Student: The target is a tetratricopeptide repeat-domain-containing protein from Aspergillaceae: MNSTLQCSTQGGPAISIFELLCQNRSKLMSGPNHVSSIDSIIELGNWYADRGKLAEAEVLYQHALQGYRGALGQYAVSSLETLDSLGIIYSAANKPDEARRMLFSALEGKLKVFGAEHRSTLMTAHNIGKFYADQGENR

The starting nanobody, numbered sequentially, is: QVQLVESGGGLVQAGDSLRLSCAASGRTSDIYLMGWFRQAPGKERERVASITVPGGPTDYADSVKGRFTISRDNAKRTLYLQMNTLKPEDTAVYYCAAQDYRARIYWGQGTQVTVSS

A model of the two together, with the target as the first chain:
């Protein structure tokens, strides 16, 4: 499908795995100077998630989570948002134990950082509600 | 915008203590996380410690756990780093940082800490 391998972003969001590896060589090293590169990994993960490519999105989100935690810590806004994204895609991928772990970790952190009434915290609470509704009463 | 000004750096001996301060000014109401980072000669900047602004949890790099303590005076909008049992490996420029709800990071200019043996 595409990708002629290049270390550049095309006019659309079609980024190949090779382009991600190119970005990894120069941009995914830990430390706060690499946050913009980690942001690019999230954008690619979102692109895959929007297209139902959940396994690819998971790989990218896991790399991004490790990068944000190393660079900024576990309570960084970006770390918590990535946990929420992982929970959503695990739920969509029928991985309920992983989804529950990610979503509740995000909620716990967002409660401490933003408080219970902030939009970001409420969004994660909504995602948890949807996760349980999708599971139904019982498996 | 948010402005961060560090102070308290200097030259000390191994085993000494030092306290860094970071005064925050400007539009600080949207800041949810603050922290200290450091950059040693020839190395990339690395996280040292962070604290949530409402006064919640702290987070420390493994290399400083038990020796460094991050704290914040909410009334003065000042972040502190108490550094005890300093080692030559702690020699670095120390930066104050703040993150807003949109994940934008604001940096101070840094203060030098030099630990001689």
């Amino acid at each position: 499908m595409n990708s002629t391998l290049q270390c550049s972003t095309q006019g659309g969001p079609a980024i190949s795995i090779f382009e991600l590896l190119c970005q990894n060589r120069s941009k995914l090293m830990s430390g706060p100077n690499h946050v913009s590169s980690i942001d690019s990994i999230i954008e690619l993960g979102n692109w895959y998630a929007d297209r139902g490519k959940l396994a690819e999105a998971e790989v990218l989100y896991q790399h991004a989570l490790q990068g944000y935690r190393g660079a900024l810590g576990q309570y960084a806004v970006s770390s918590l948002e990535t946990l929420d994204s992982l929970g959503i895609i695990y739920s969509a991928a029928n991985k309920p134990d992983e989804a529950r772990r990610m979503l509740f970790s995000a909620l716990e952190g967002k409660l401490k950082v933003f408080g219970a009434e902030h939009r970001s915290t409420l969004m994660t609470a909504h995602n948890i509600g949807k996760f349980y509704a999708d599971q139904g009463e019982n498996r | 915008q948010v402005q961060l000004v560090e102070s308290g750096g200097g030259l000390v001996q191994a085993g000494d203590s030092l306290r860094l301060s970071c005064a925050a000014s400007g539009r600080t109401s949207d800041i949810y996380l603050m922290g200290w980072f450091r950059q040693a000669p020839g190395k990339e900047r690395e996280r040292v410690a962070s604290i949530t602004v409402p006064g919640g949890p702290t987070d420390y790099a493994d290399s400083v756990k038990g020796r460094f303590t991050i704290s914040r005076d909410n009334a003065k909008r000042t972040l502190y780093l108490q550094m005890n049992t300093l080692k030559p490996e702690d020699t670095a420029v120390y930066y104050c940082a703040a993150q807003d709800y949109r994940a934008r990071i604001y940096w101070g200019q840094g203060t030098q800490v030099t630990v001689s043996s």

Tutor: All structures and binding effects here are predictions from modelled interfaces, not measurements.

Student: Binder D59, in CDR2, touches target Q74 and hydrogen-bonds to its backbone. If you tried D to N at position 59, what outcome would you anticipate?

Tutor: A large decline in predicted binding, with no reliable bound arrangement. Asparagine has nearly the same shape, so the charge or the second acceptor oxygen probably matters.

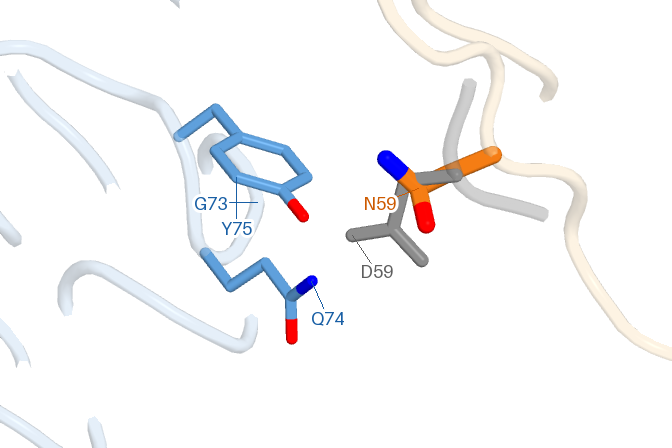
D to N at position 59 near target G73, Q74 and Y75, with the old side chain gray, the new one orange and target residues blue. The close-ups each come from a single predicted structure, whose polar contacts are dashed; the discussion ignores those that don't recur across predictions.

Student: What's the verdict on L to V at position 33, P to L at 57, Y to N at 101 and I to V at 105? On the target, the leucine touches Y75 and A76, the proline Y75 and K112, and the isoleucine L72, while the tyrosine grazes V77, F114 and H118.

Tutor: Unfavorable: much weaker predicted binding, and no dependable placement. Trimming several hydrophobic contacts may hurt, but no single mutation can be blamed.

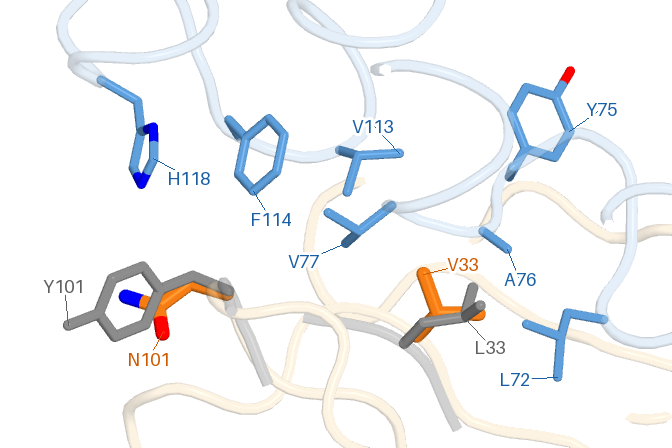
L to V at 33 and Y to N at 101, with target L72, Y75, A76 and F114.

Student: Binder Y32 rests on target V113 and F114, and binder T52 on target Y75. What affinity change is expected for Y to D at position 32, T to I at 52, P to L at 57 and Y to R at 101?

Tutor: A large decrease, with the docking uncertain. Replacing two rings with charges beside a hydrophobic patch is plausibly costly.

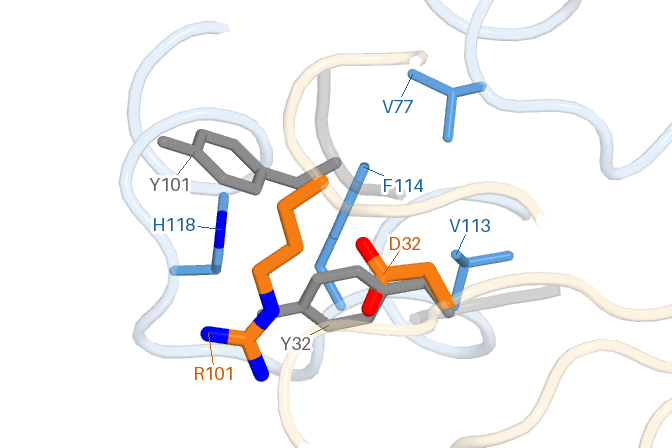
Y to R at 101 and Y to D at 32, overlaid on the earlier pose, with target V77, V113, F114 and H118.

Student: In CDR3, binder A103 contacts target V77, which binder D100 only brushes. What would you anticipate from L to V at position 33, T to P at 52, D to L at 100 and A to V at 103?

Tutor: A steep predicted decline. There is no trustworthy complex to inspect, though proline might distort CDR2.

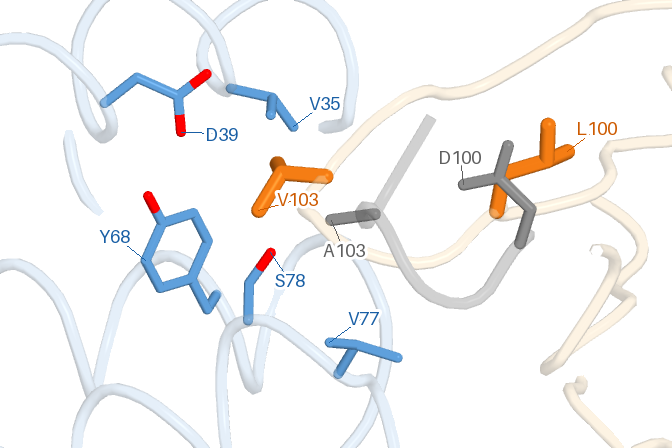
A to V at 103 and D to L at 100, with target V35, Y68, V77 and S78.

Student: What's the verdict on S to Y at position 29, M to E at 34, V to T at 53 and A to L at 103? Only the alanine has a steady partner, target V77.

Tutor: Unfavorable: far weaker modelled binding, with no settled pose. Position 34 usually points into a nanobody's core, where glutamate could disturb the fold.

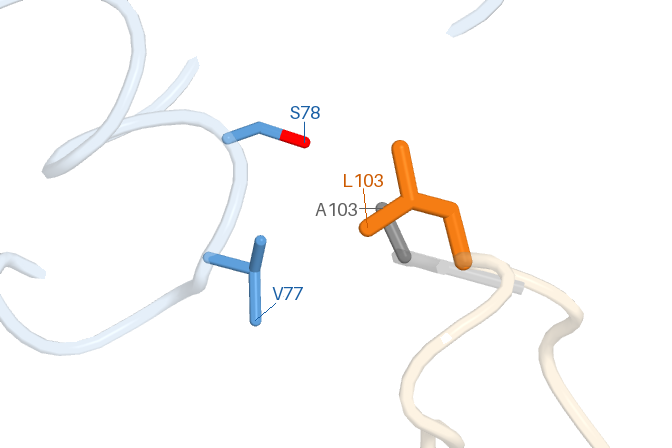
A to L at 103, with target V77 and S78.

Student: What affinity change is expected for L to G at position 33, T to V at 52, P to A at 57 and I to F at 105? The first three touch target Y75, the last target L72.

Tutor: A large decrease, and the binder cannot be placed reliably. Altering three neighbors of target Y75 may dismantle its packing. The starting sequence remains the working design.

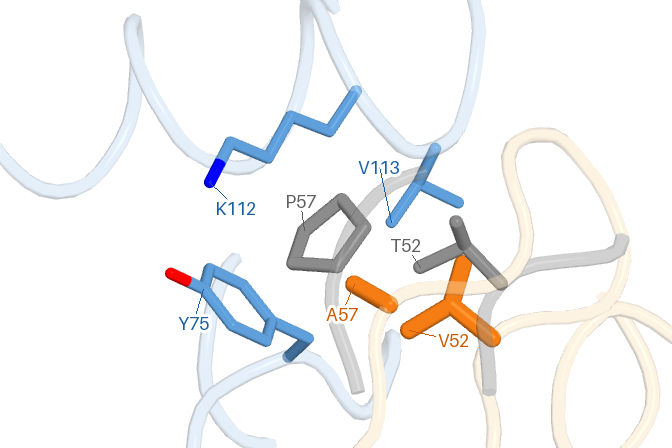
T to V at 52 and P to A at 57, with target Y75, K112 and V113.

Student: Suppose you tried just D to Y at position 100, where the aspartate skims target V77?

Tutor: I would expect an improvement, and this becomes the working design. The tyrosine makes no lasting target contact, so the effect seems indirect. Binder Y32 gains packing and a hydrogen bond to target V77's backbone as binder Q99 loses both, and binder T52 reaches target V113.

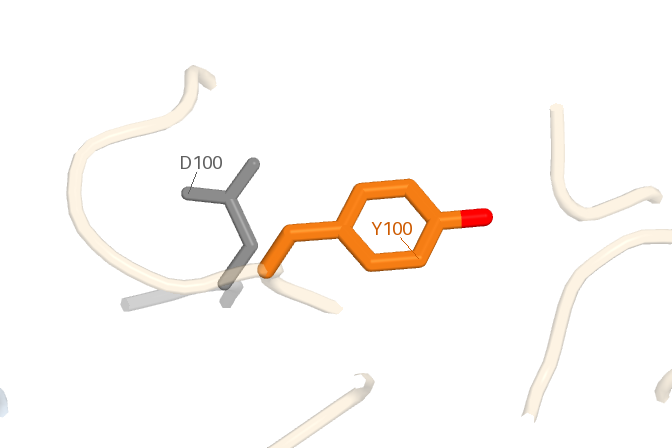
D to Y at 100, with no target residue close enough to draw.

Student: Binder L33, in CDR1, now touches only target A76. What's the verdict on L to Y at position 33?

Tutor: Favorable: stronger predicted binding, so it is kept. The ring lies against target L72 and A76, and the tyrosine hydrogen-bonds to the L72 backbone. That may help in this setting, although binder Y32 lets go of target V77 and binder I105 loosens from target L72.

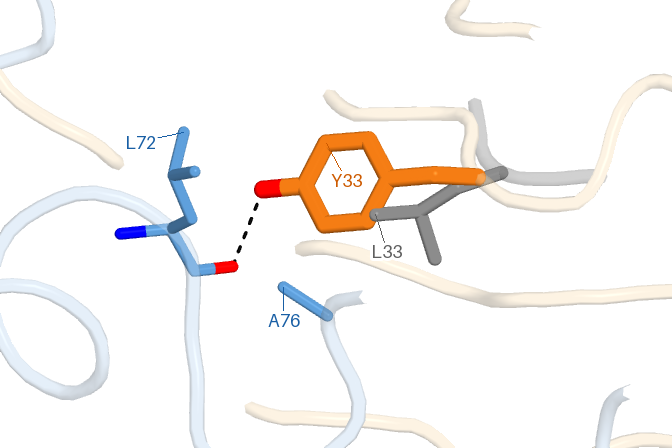
L to Y at 33, with target L72 and A76.

Student: Binder P57 sits against target Y75, K112 and V113. What is the expected affinity change for P to I at position 57?

Tutor: A decrease. Isoleucine keeps the same partners, and contacts elsewhere are both gained and lost, so they offer no clear explanation. Proline's rigidity may support the loop.

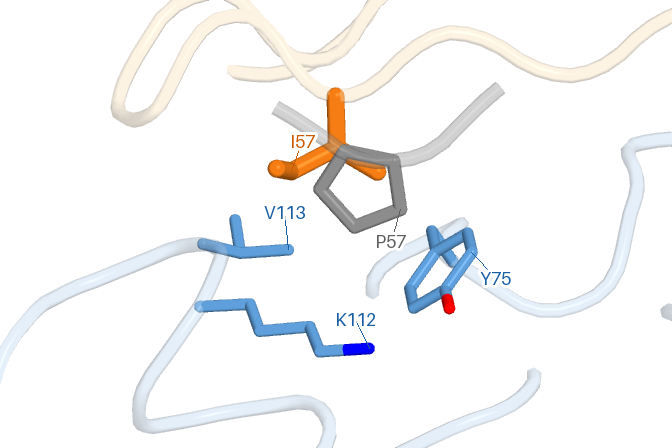
P to I at 57, with target Y75, K112 and V113.

Student: What would you anticipate from Y to A at position 32, P to R at 54, Y back to D at 100 and I to L at 105? Binder Y32 covers target V113 and F114, positions 54 and 100 lack steady partners, and the isoleucine grazes target P32 and L72.

Tutor: A predicted improvement, giving a new working design with a shifted pose. Binder R54 lies along target V113, F114 and G115, perhaps compensating for the ring lost at 32. Binder L105 meets target V35 and L72, and binder Q99 regains its bond to target V77. Binder A32 and D100 make only glancing contact. The four mutations share the credit.

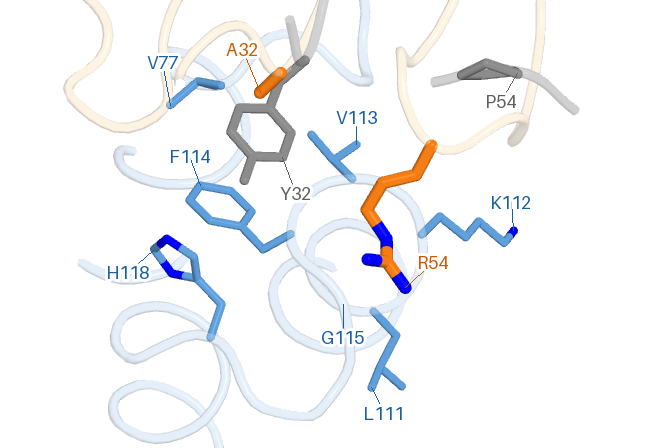
Y to A at 32 and P to R at 54, with target V77, V113, F114 and G115.

Student: Binder G55 has no consistent target contact. What's the verdict on G to S at position 55?

Tutor: Indifferent: no real predicted change, so glycine stays. Serine touches target K112 and hydrogen-bonds to its backbone, but may merely be trading away a bond to water.

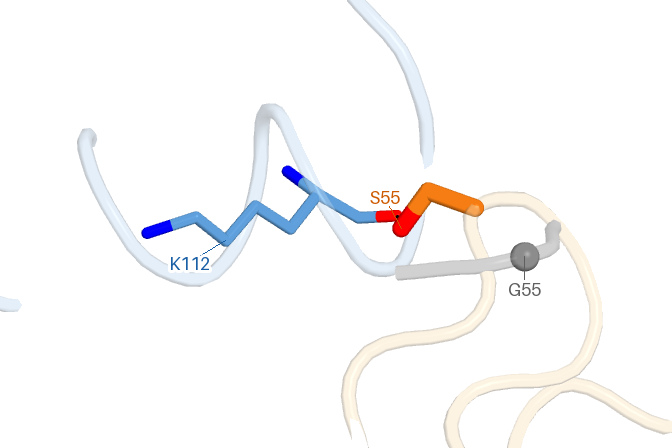
G to S at 55, with target K112.

Student: What affinity change is expected for Y to V at position 33, R to K at 54, P to A at 57 and A to K at 103? On the target, the tyrosine contacts L72, Y75 and A76, the arginine V113 through G115, the proline Y75 and K112, and the alanine V77.

Tutor: A decrease. Binder K103 forms a salt bridge with target E81, and binder K54 bonds to target F114's backbone. But position 54 packs less broadly, and binder V33 touches only target V113. Reduced packing or a looser CDR2 may outweigh the polar gains.

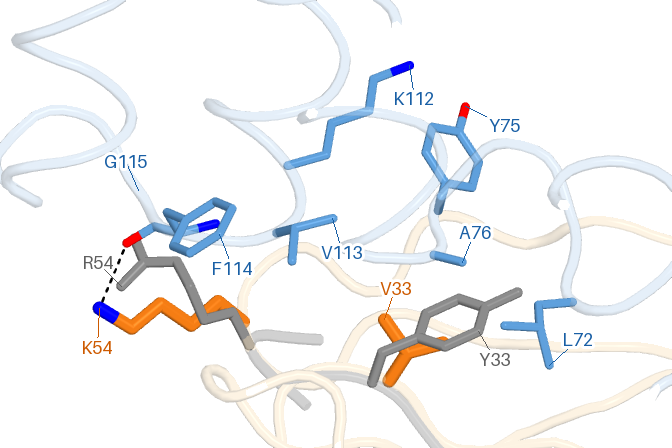
R to K at 54 and Y to V at 33, with target L72, Y75, V113 and F114.

Student: Binder T52 touches target V113, and binder Y101 now rests on target F114 and H118. What if you tried Y to M at position 33, T to M at 52, R to T at 54 and Y to M at 101?

Tutor: A large predicted decline. Binder M33 retains only target A76, and binder T54 exchanges its packing for a bond to target K112's backbone. Binder M52 adds contacts and M101 keeps its partners. Losing the arginine and both rings may be responsible, but their effects cannot be separated.

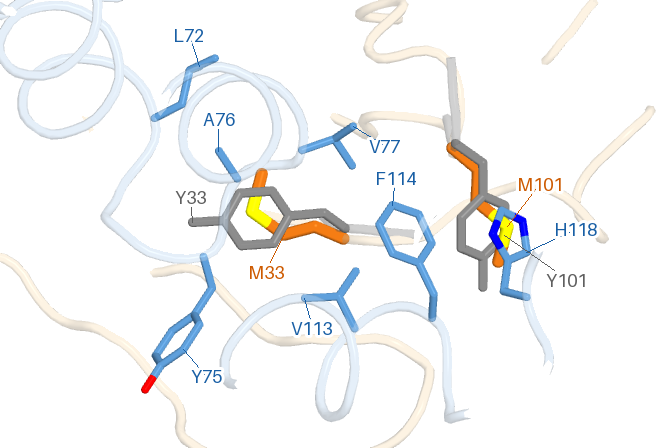
Y to M at 33 and 101, with target L72, A76, F114 and H118.

Student: What's the verdict on Y to V at position 33 alone, replacing the residue bonded to target L72?

Tutor: Indifferent: predicted binding is about the same, and tyrosine stays. Valine scarcely reaches target Y75 and V113, while binder Y101 gains a bond to target V113's backbone, possibly compensating. So the ring seems dispensable in this design, and the earlier variant with two lysines probably suffers from its other mutations or their combination.

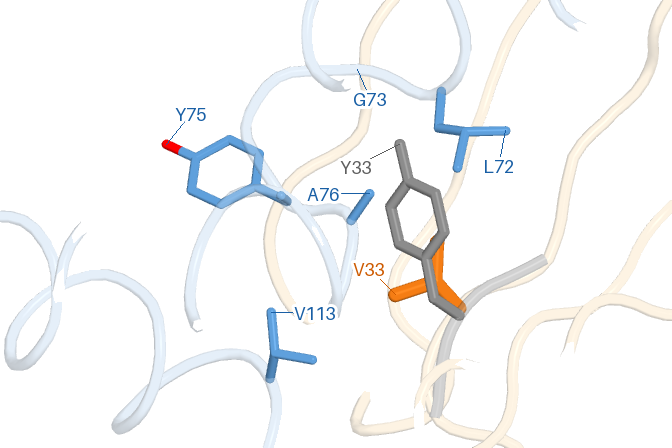
Y to V at 33, with target L72, Y75, A76 and V113.

Student: What affinity change is expected for A to T at position 103, where alanine contacts target V77?

Tutor: None to speak of, so alanine stays. Threonine keeps that contact and also reaches target E81, which suggests there is room here but little reward for filling it.

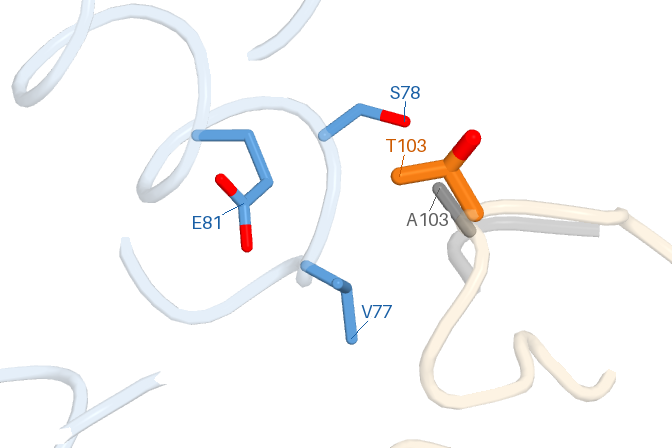
A to T at 103, with target V77, S78 and E81.

Student: Which design comes out best overall?

Tutor: The one carrying Y to A at position 32, L to Y at 33, P to R at 54 and I to L at 105. It has a confidently modelled interface and is predicted to bind far better than the start: QVQLVESGGGLVQAGDSLRLSCAASGRTSDIAYMGWFRQAPGKERERVASITVRGGPTDYADSVKGRFTISRDNAKRTLYLQMNTLKPEDTAVYYCAAQDYRARLYWGQGTQVTVSS

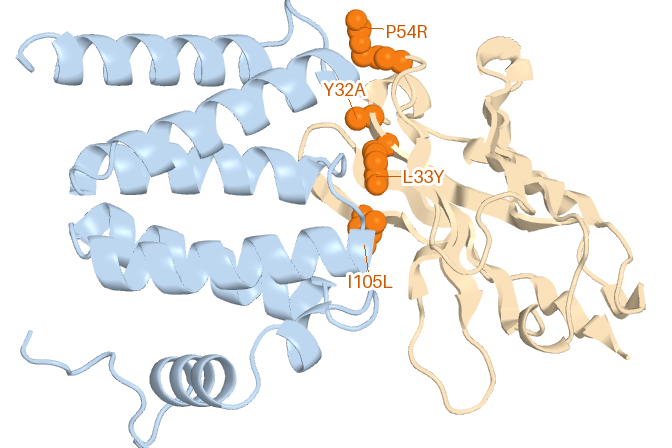
The final complex, with the target pale blue, the binder pale orange and side chains that differ from the start as orange spheres.

Student: What does this target want from a binder?

Tutor: The predictions favor hydrophobic packing supported by hydrogen bonds to the target's backbone. Binder F37, R45, R47, L105 and W107 cover the area around target P32, V35 and L72. A long arginine at binder position 54 and an aromatic ring at 101 cover the patch around target F114, though neither is tested alone. Binder Q99 bonds to target V77 and S78. At binder position 33, tyrosine beats leucine, yet valine does about as well in the final setting.

They also favor keeping the binder's proline at 57 and aspartate at 59, while small residues suffice at 32, 55 and 103. They argue against replacing several packing residues around target Y75 at once, and against assuming that an extra hydrogen bond or salt bridge will improve a design.